The target is the proteinase inhibitor I42 chagasin domain-containing protein from Methanocella.

Target sequence, possibly a single domain: MTCRNGATYYKNFYATVLWMRATFTDNGKHIGLSLRDVLEVRLPESQVSGYMWSLVEGSCPCLRFIEDIYVEKGPAKYNGLGERYWLFTAAGTGECELIFNLIRPWSKPSPEFILHVTVE

Starting nanobody, numbered sequentially: EVQLVESGGGLVQPGGSLRLSCAASGFLLLLSSMSWVRQAPGKGLEWIGRILFHGDKDYNPSLQSLVTISRDNSKNTLYLQMNSLRAEDTATYYCARNSGSGNSLAYWGQGTTVTVSS

Predicted structure:
């Protein structure tokens, strides 16, 4: 797993930036990005059940973490059901695994969502 | 560095409308969740609403019918449209950026003052 910070200088001519979204059904998939592309990861999270996701910091150094935010879903807002969104930019070329632990009330955190990321 | 500059405030008559702007620099608005917050004289902060980095919006339910948040990513500018203004909407209005983790706010602008008065 190697990622290099040092994208080749280009004369500010990125015509478009790809906005890639991954959801829970994308677990284990490969995601191909170019430098400066955006990756958004959406995972279901239940505040009432205590099932939560935690980003494994440093698992994918090719990506720069920007922010995460919790969004309640469903017809009755504030019911503790929703999704957590994570936003990243591709900041270094290479390959890495973006790893999220699932936290359960009675179990050790375990890596249950993984994306295989290539940044070119 | 990160800067947020609100503008568009001023004196407006009751029932009027006003659009506030928040010019952002030092970061890309399209990659950020942003909020509008206001503070009436002598009162605490009141959260108005937010636009998430993917474009969806959440509003304070008590203000939802009166306000609209939008952004122009090409100008890196956030907007707050306010309609049917009343004297109680007199306040200093701030834009603020999400702190990166959770739903907390960091990086605030200087604010722009709106006065609703005859």
């Amino acid at each position: 797993m190697t990622c290099r910070n040092g994208a080749t200088y280009y004369k500010n001519f990125y015509a478009t930036v790809l906005w890639m979204r991954a959801t829970f059904t994308d677990n284990g998939k490969h995601i191909g990005l170019s430098l400066r592309d955006v990756l958004e990861v959406r995972l279901p999270e239940s505040q009432v059940s205590g099932y939560m996701w935690s980003l494994v910091e440093g698992s994918c150094p090719c990506l720069r973490f920007i922010e995460d935010i919790y969004v309640e879903k469903g017809p009755a807002k504030y019911n503790g059901l929703g999704e957590r969104y994570w936003l990243f930019t591709a900041a270094g070329t290479g390959e890495c695994e973006l790893i999220f632990n699932l936290i359960r009330p009675w179990s050790k955190p375990s890596p249950e969502f993984i994306l295989h990321v290539t940044v070119e | 560095e990160v800067q947020l500059v609100e503008s568009g405030g001023g004196l407006v008559q009751p029932g009027g409308s006003l659009r506030l702007s928040c010019a952002a620099s030092g970061f890309l608005l399209l990659l950020s969740s942003m909020s509008w917050v206001r503070q009436a004289p002598g009162k605490g902060l009141e959260w108005i609403g937010r636009i998430l980095f993917h474009g969806d919006k959440d509003y304070n339910p008590s203000l939802q019918s009166l306000v609209t948040i939008s952004r122009d990513n090409s100008k890196n500018t956030l907007y707050l449209q306010m309609n049917s203004l009343r004297a109680e909407d007199t306040a200093t209005y701030y834009c603020a950026r999400n702190s990166g983790s959770g739903n907390s706010l960091a990086y605030w602008g200087q604010g722009t003052t709106v006065t609703v008065s005859s």

All structures and outcomes below are computed predictions, untested by experiment.

The first trial is Ser101Arg, in the binder's CDR3 loop, where the serine hydrogen-bonds to the target's Asp68. In silico, this edit should lower affinity for the target. No reliable binding pose emerges, so the cause is unclear. Arginine might seem a natural partner for aspartate, but complementary charge is not enough in this setting, and the starting design remains the baseline.

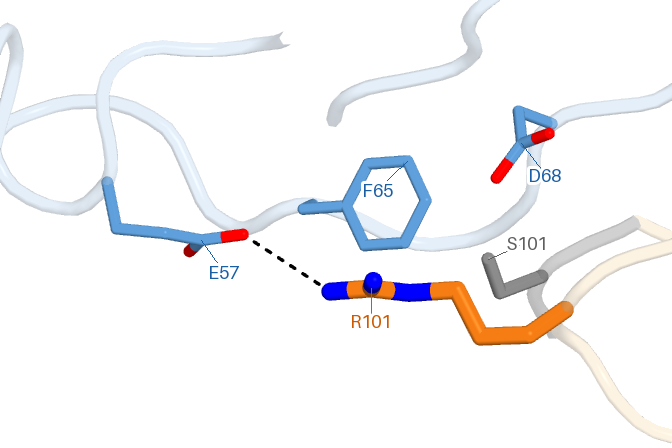
Ser101Arg, with the old side chain in gray, the new one in orange, and target residues Glu57, Phe65 and Asp68 in blue. Dashes in these pictures mark polar contacts in a single prediction; the description keeps to bonds found in a majority of the models.

Phe53Glu changes a CDR2 residue whose ring lies against the target's Glu40, Glu67, Ile69, Tyr85 and Leu87. With this edit included, the binder is predicted to fall far short of the baseline. The variant cannot be placed with confidence. It probably suffers both from losing a broad packing surface and from bringing a negative charge near the target's glutamates.

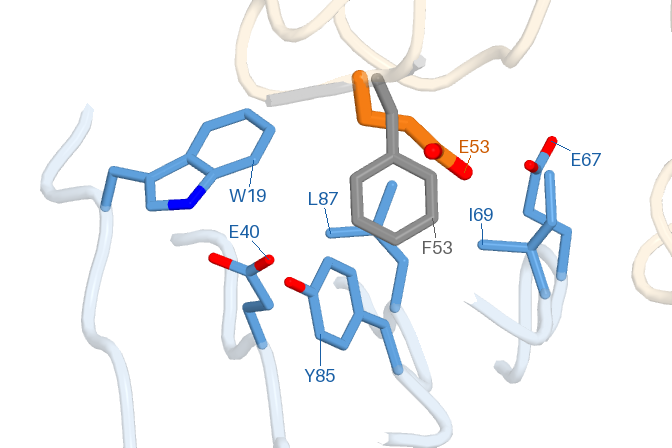
Phe53Glu, laid onto the earlier pose, with target residues Glu40, Glu67, Ile69, Tyr85 and Leu87.

Gly100Met adds a side chain in CDR3, where the glycine's backbone hydrogen-bonds to that of the target's Asp68. Once methionine is present, the binder's hold is expected to loosen. Its contacts are uncertain, but glycine permits backbone shapes that other residues resist, and this pairing may depend on one.

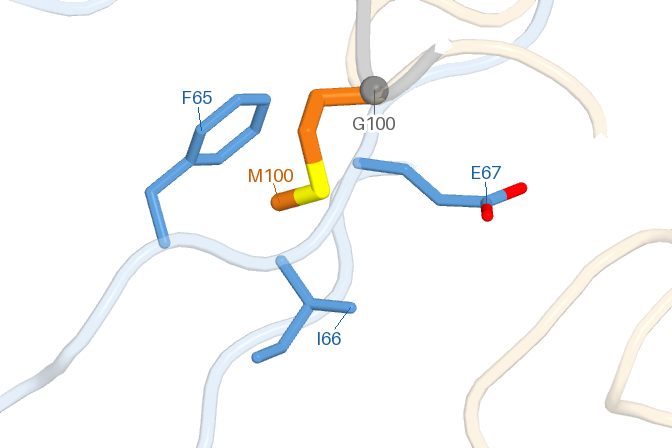
Gly100Met, laid onto the earlier pose, beside target residues Phe65, Ile66 and Glu67.

In CDR1, Leu31Arg replaces a leucine that rests on the target's Trp19, Val38 and Leu87. By computation, the edit should lower affinity sharply. No convincing pose is found, plausibly because this hydrophobic patch cannot repay the cost of taking a charged group out of water.

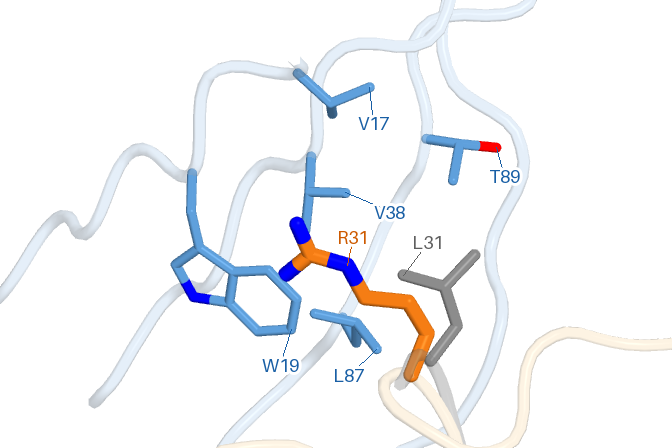
Leu31Arg, laid onto the earlier pose, near target residues Trp19, Val38 and Leu87.

Asn98Arg alters a CDR3 residue that both touches and hydrogen-bonds to the target's Glu67. With it included, the binder is predicted to track the baseline closely. The arginine forms a salt bridge with Glu67 and a hydrogen bond to the target's backbone at Asp68, and the pose shifts. The binder's His54 now meets target Ile69, and its Gly100 pairs with the backbone of target Ile66. However, its Phe53 leaves target Glu40, and its Asn103 loses a hydrogen bond to the backbone of target Tyr70. Gains and losses appear to cancel, and the edit is not kept.

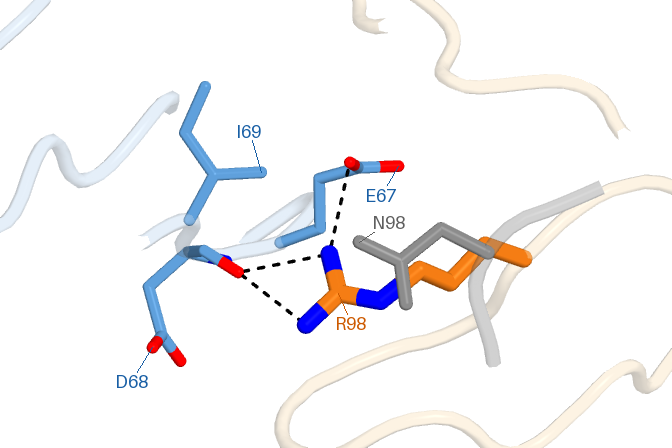
Asn98Arg with target residues Glu67, Asp68 and Ile69.

Phe53Arg puts a positive charge in place of the CDR2 ring that spans the target's Glu40, Glu67 and their hydrophobic neighbors. With arginine here, the modelled hold loosens greatly. There is no dependable pose to inspect, but since both charges fare badly, the site seems to value the ring's packing over electrostatics.

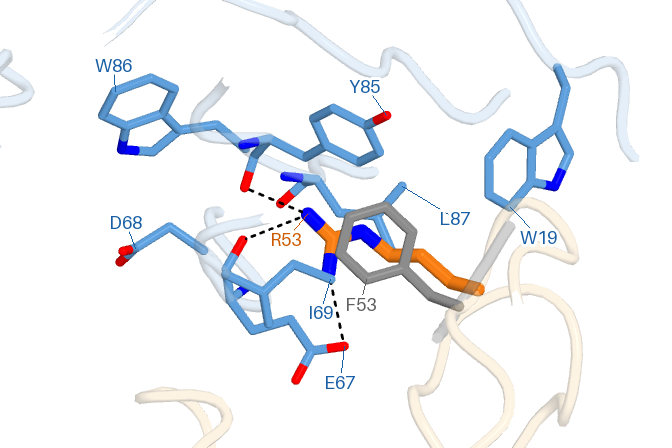
Phe53Arg among target residues Trp19, Glu67, Ile69, Tyr85 and Leu87.

Phe53Asn exchanges the same ring, seated on the target's Ile69, Tyr85 and Leu87, for a small neutral amide. In silico, affinity should drop, though less than with either charged residue. The pose is again unresolved. Asparagine probably avoids the penalty of burying a charge while still leaving the surface poorly covered.

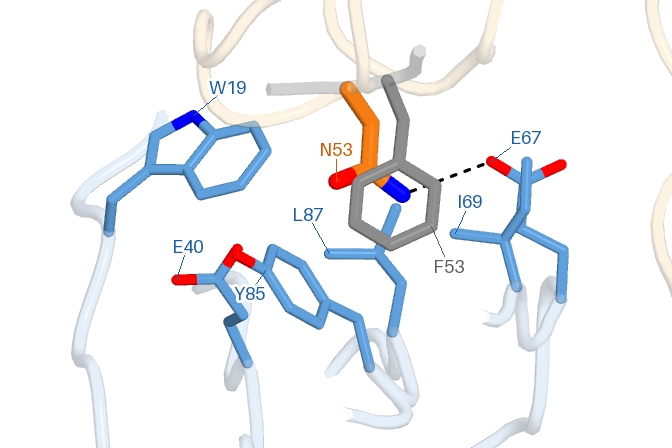
Phe53Asn with target residues Glu40, Glu67, Ile69, Tyr85 and Leu87.

Leu31Asp places a short acidic side chain where the binder's leucine meets the target's Trp19, Val38 and Leu87. As long as it is included, the binder is expected to underperform the baseline by a wide margin. No trustworthy arrangement results. Taken with Leu31Arg, this suggests that the patch resists charge of either sign.

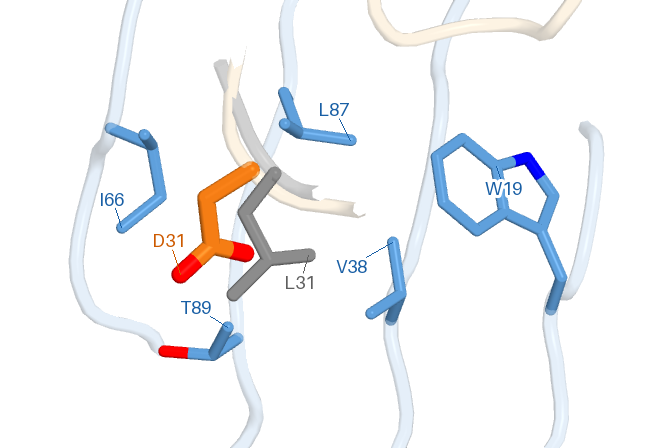
Leu31Asp near target residues Trp19, Val38 and Leu87.

Arg50Lys keeps the positive charge of a CDR2 residue that only grazes the target's Tyr70. With lysine present, the predicted grip weakens. The variant has no well-defined pose, and so faint an original contact does not explain the result.

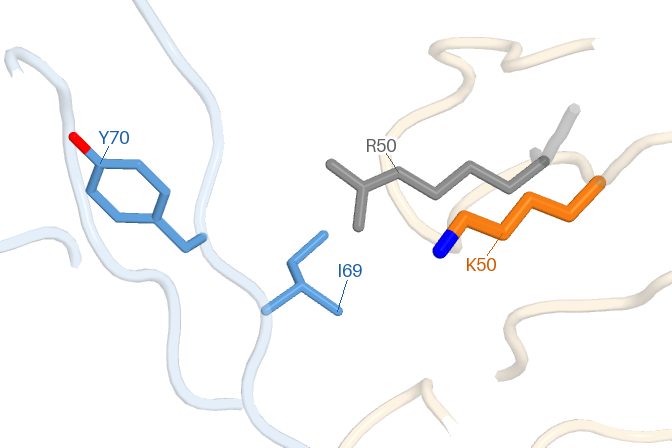
Arg50Lys beside target residues Ile69 and Tyr70.

Arg50Pro removes both charge and length from that same residue at the edge of the target's Tyr70. Computationally, this edit should reduce affinity, and it leaves the placement uncertain. Proline may disturb the binder's backbone, but lysine also falls short, so arginine's reach or hydrogen bonding may matter in itself.

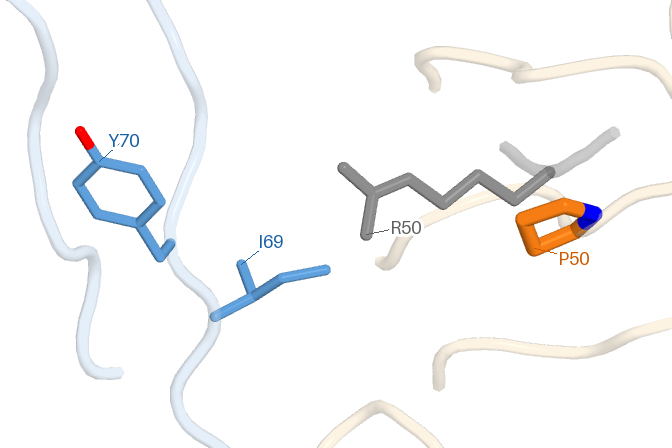
Arg50Pro beside target residues Ile69 and Tyr70.

His54Asn, still made on the starting design, changes a CDR2 histidine that leans on the target's Tyr85. With this edit included, the binder is predicted to outbind the baseline by a large margin. The asparagine contacts the target's Trp19 and hydrogen-bonds to its Glu40, while the binder's Leu52 takes up packing against Tyr85. In CDR1, Leu30 and Leu31 lose touch with target Trp19, and Leu31 also leaves target Val38. The new hydrogen bond and a closer fit of CDR2 probably outweigh those losses. This variant becomes the baseline.

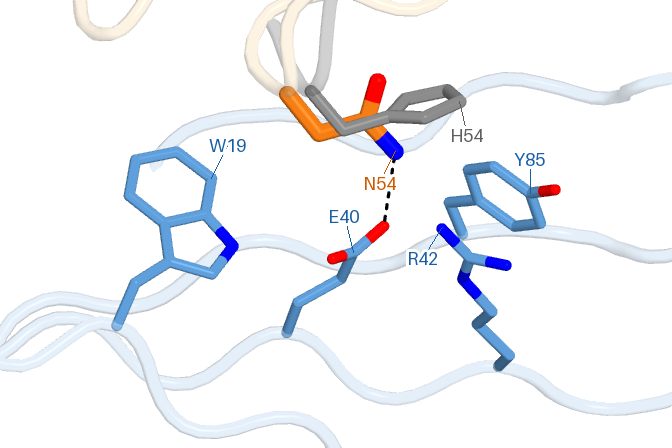
His54Asn with target residues Trp19, Glu40, Arg42 and Tyr85.

Asn54Pro replaces that asparagine, which now engages the target's Trp19 and Glu40. With proline present, the hold is expected to loosen severely, and no credible pose remains. Proline cannot donate a hydrogen bond to Glu40, and its rigid backbone may distort the turn that presents the binder's Phe53. Asn54 stays.

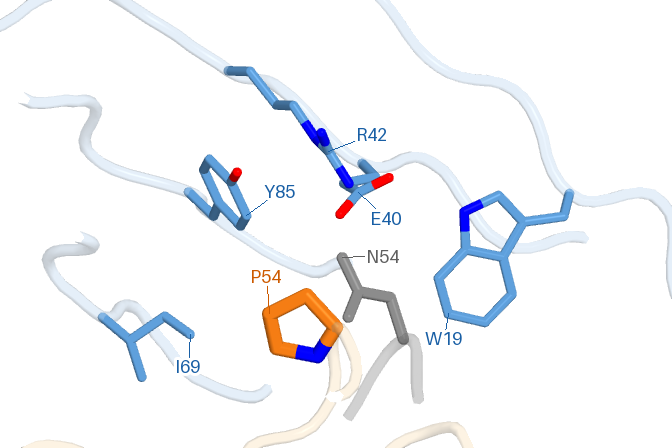
Asn54Pro with target residues Trp19, Glu40, Arg42 and Tyr85.

Phe53Tyr adds a hydroxyl to the binder's ring, which in this baseline contacts the target's Trp19, Glu40, Glu67, Ile69, Tyr85 and Leu87. In silico, the edit should lower affinity. Tyrosine keeps most of the packing and hydrogen-bonds to Glu40, but loses Ile69. The binder's Leu31 regains target Trp19, while its Asn54 loses both Trp19 and Glu40, and its Ser101 lets go of target Asp68. The hydroxyl seems to compete with Asn54, so the new hydrogen bond merely displaces an existing one. Phenylalanine is retained.

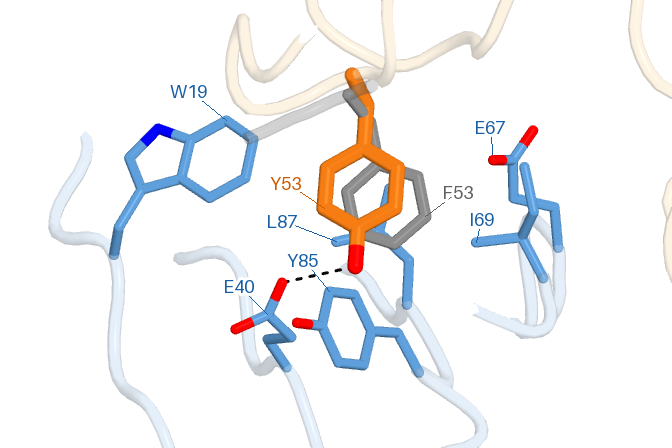
Phe53Tyr among target residues Trp19, Glu40, Glu67, Ile69, Tyr85 and Leu87.

Ser101Arg is now made on the baseline carrying Asn54, where the serine again hydrogen-bonds to the target's Asp68. With arginine included, the binder is predicted to outbind the baseline. Arg101 forms a salt bridge with the target's Glu57 and lies along its Phe65, and the binder's Gly102 gains a backbone pairing with Asp68. The long side chain apparently contributes both charge and packing. Only His54Asn separates this from the first trial, so the seating of CDR2 may govern what CDR3 can reach. Ser101Arg joins the baseline.

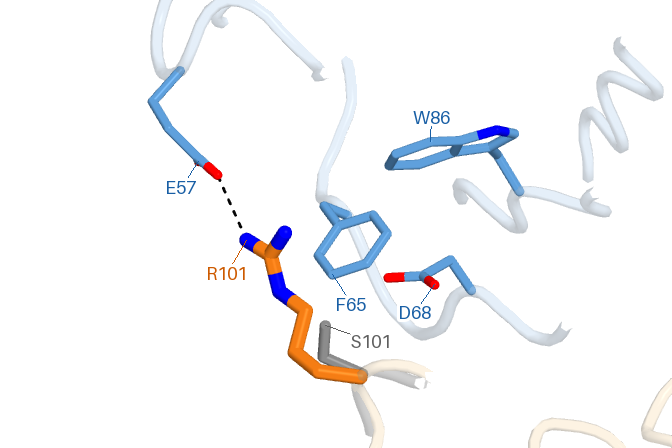
Ser101Arg with target residues Glu57, Phe65, Asp68 and Trp86.

Asn98Arg is also tried in the new setting, where the binder's asparagine rests against the target's Glu67. Provided arginine is present, the computed hold loosens markedly, and no pose can be assigned with confidence. This edit was neutral earlier but shifted the binder. Such a shift may conflict with the contacts of Asn54 and Arg101, so Asn98 remains in place.

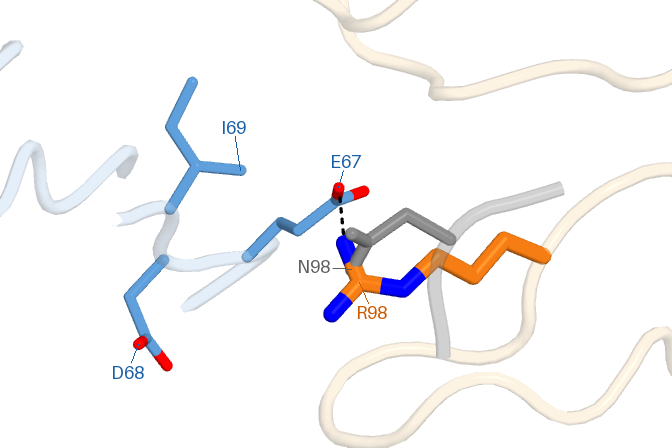
Asn98Arg near target residues Glu67, Asp68 and Ile69.

Gly100Ile puts a branched side chain on the CDR3 residue that pairs with the target's backbone at Asp68. In silico, this should lower affinity substantially. Isoleucine reaches the target's Phe65, but the backbone pairing at position 100 disappears. The binder's Gly102 also loses a hydrogen bond to Asp68, and its Asn98 leaves target Glu67. As with methionine, added bulk probably stops the loop from lying close along the target's strand. The edit is dropped.

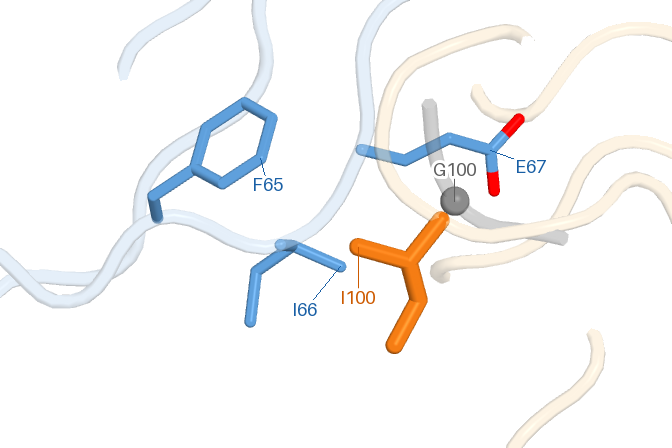
Gly100Ile beside target residues Phe65, Ile66 and Glu67.

The best design overall is His54Asn/Ser101Arg. It is predicted to bind far better than the start, with moderate confidence in its modelled interface.

Its sequence: EVQLVESGGGLVQPGGSLRLSCAASGFLLLLSSMSWVRQAPGKGLEWIGRILFNGDKDYNPSLQSLVTISRDNSKNTLYLQMNSLRAEDTATYYCARNSGRGNSLAYWGQGTTVTVSS

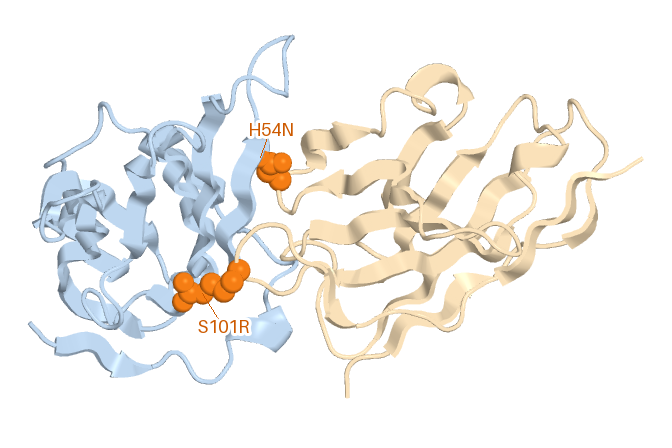
The whole complex, with the target in pale blue, the binder in pale orange, and the His54Asn/Ser101Arg side chains as orange spheres.

The predictions favor a binder that covers the hydrophobic face of this target's strands and hydrogen-bonds to the acidic residues among them. The binder's Phe53 is central, lying on the target's Trp19, Ile69, Tyr85 and Leu87, with support from its own Leu31 and Leu52. Binder position 54 does best with a small amide that can bond to target Glu40, and Ser33 bonds to target Glu67. Position 50 prefers arginine, which in the best design contacts target Ile69 and the backbone of Tyr70.

In CDR3, the predictions favor glycines at 100 and 102 pairing with the target's backbone at Asp68, flanked by Asn98 and Asn103. Arginine at 101 reaches the target's Glu57 and Phe65, but helps only in the design carrying Asn54. They disfavor charge at binder positions 31 and 53, asparagine or tyrosine at 53, proline at 50 or 54, lysine at 50, bulk at 100, and arginine at 98 once Asn54 and Arg101 are in place.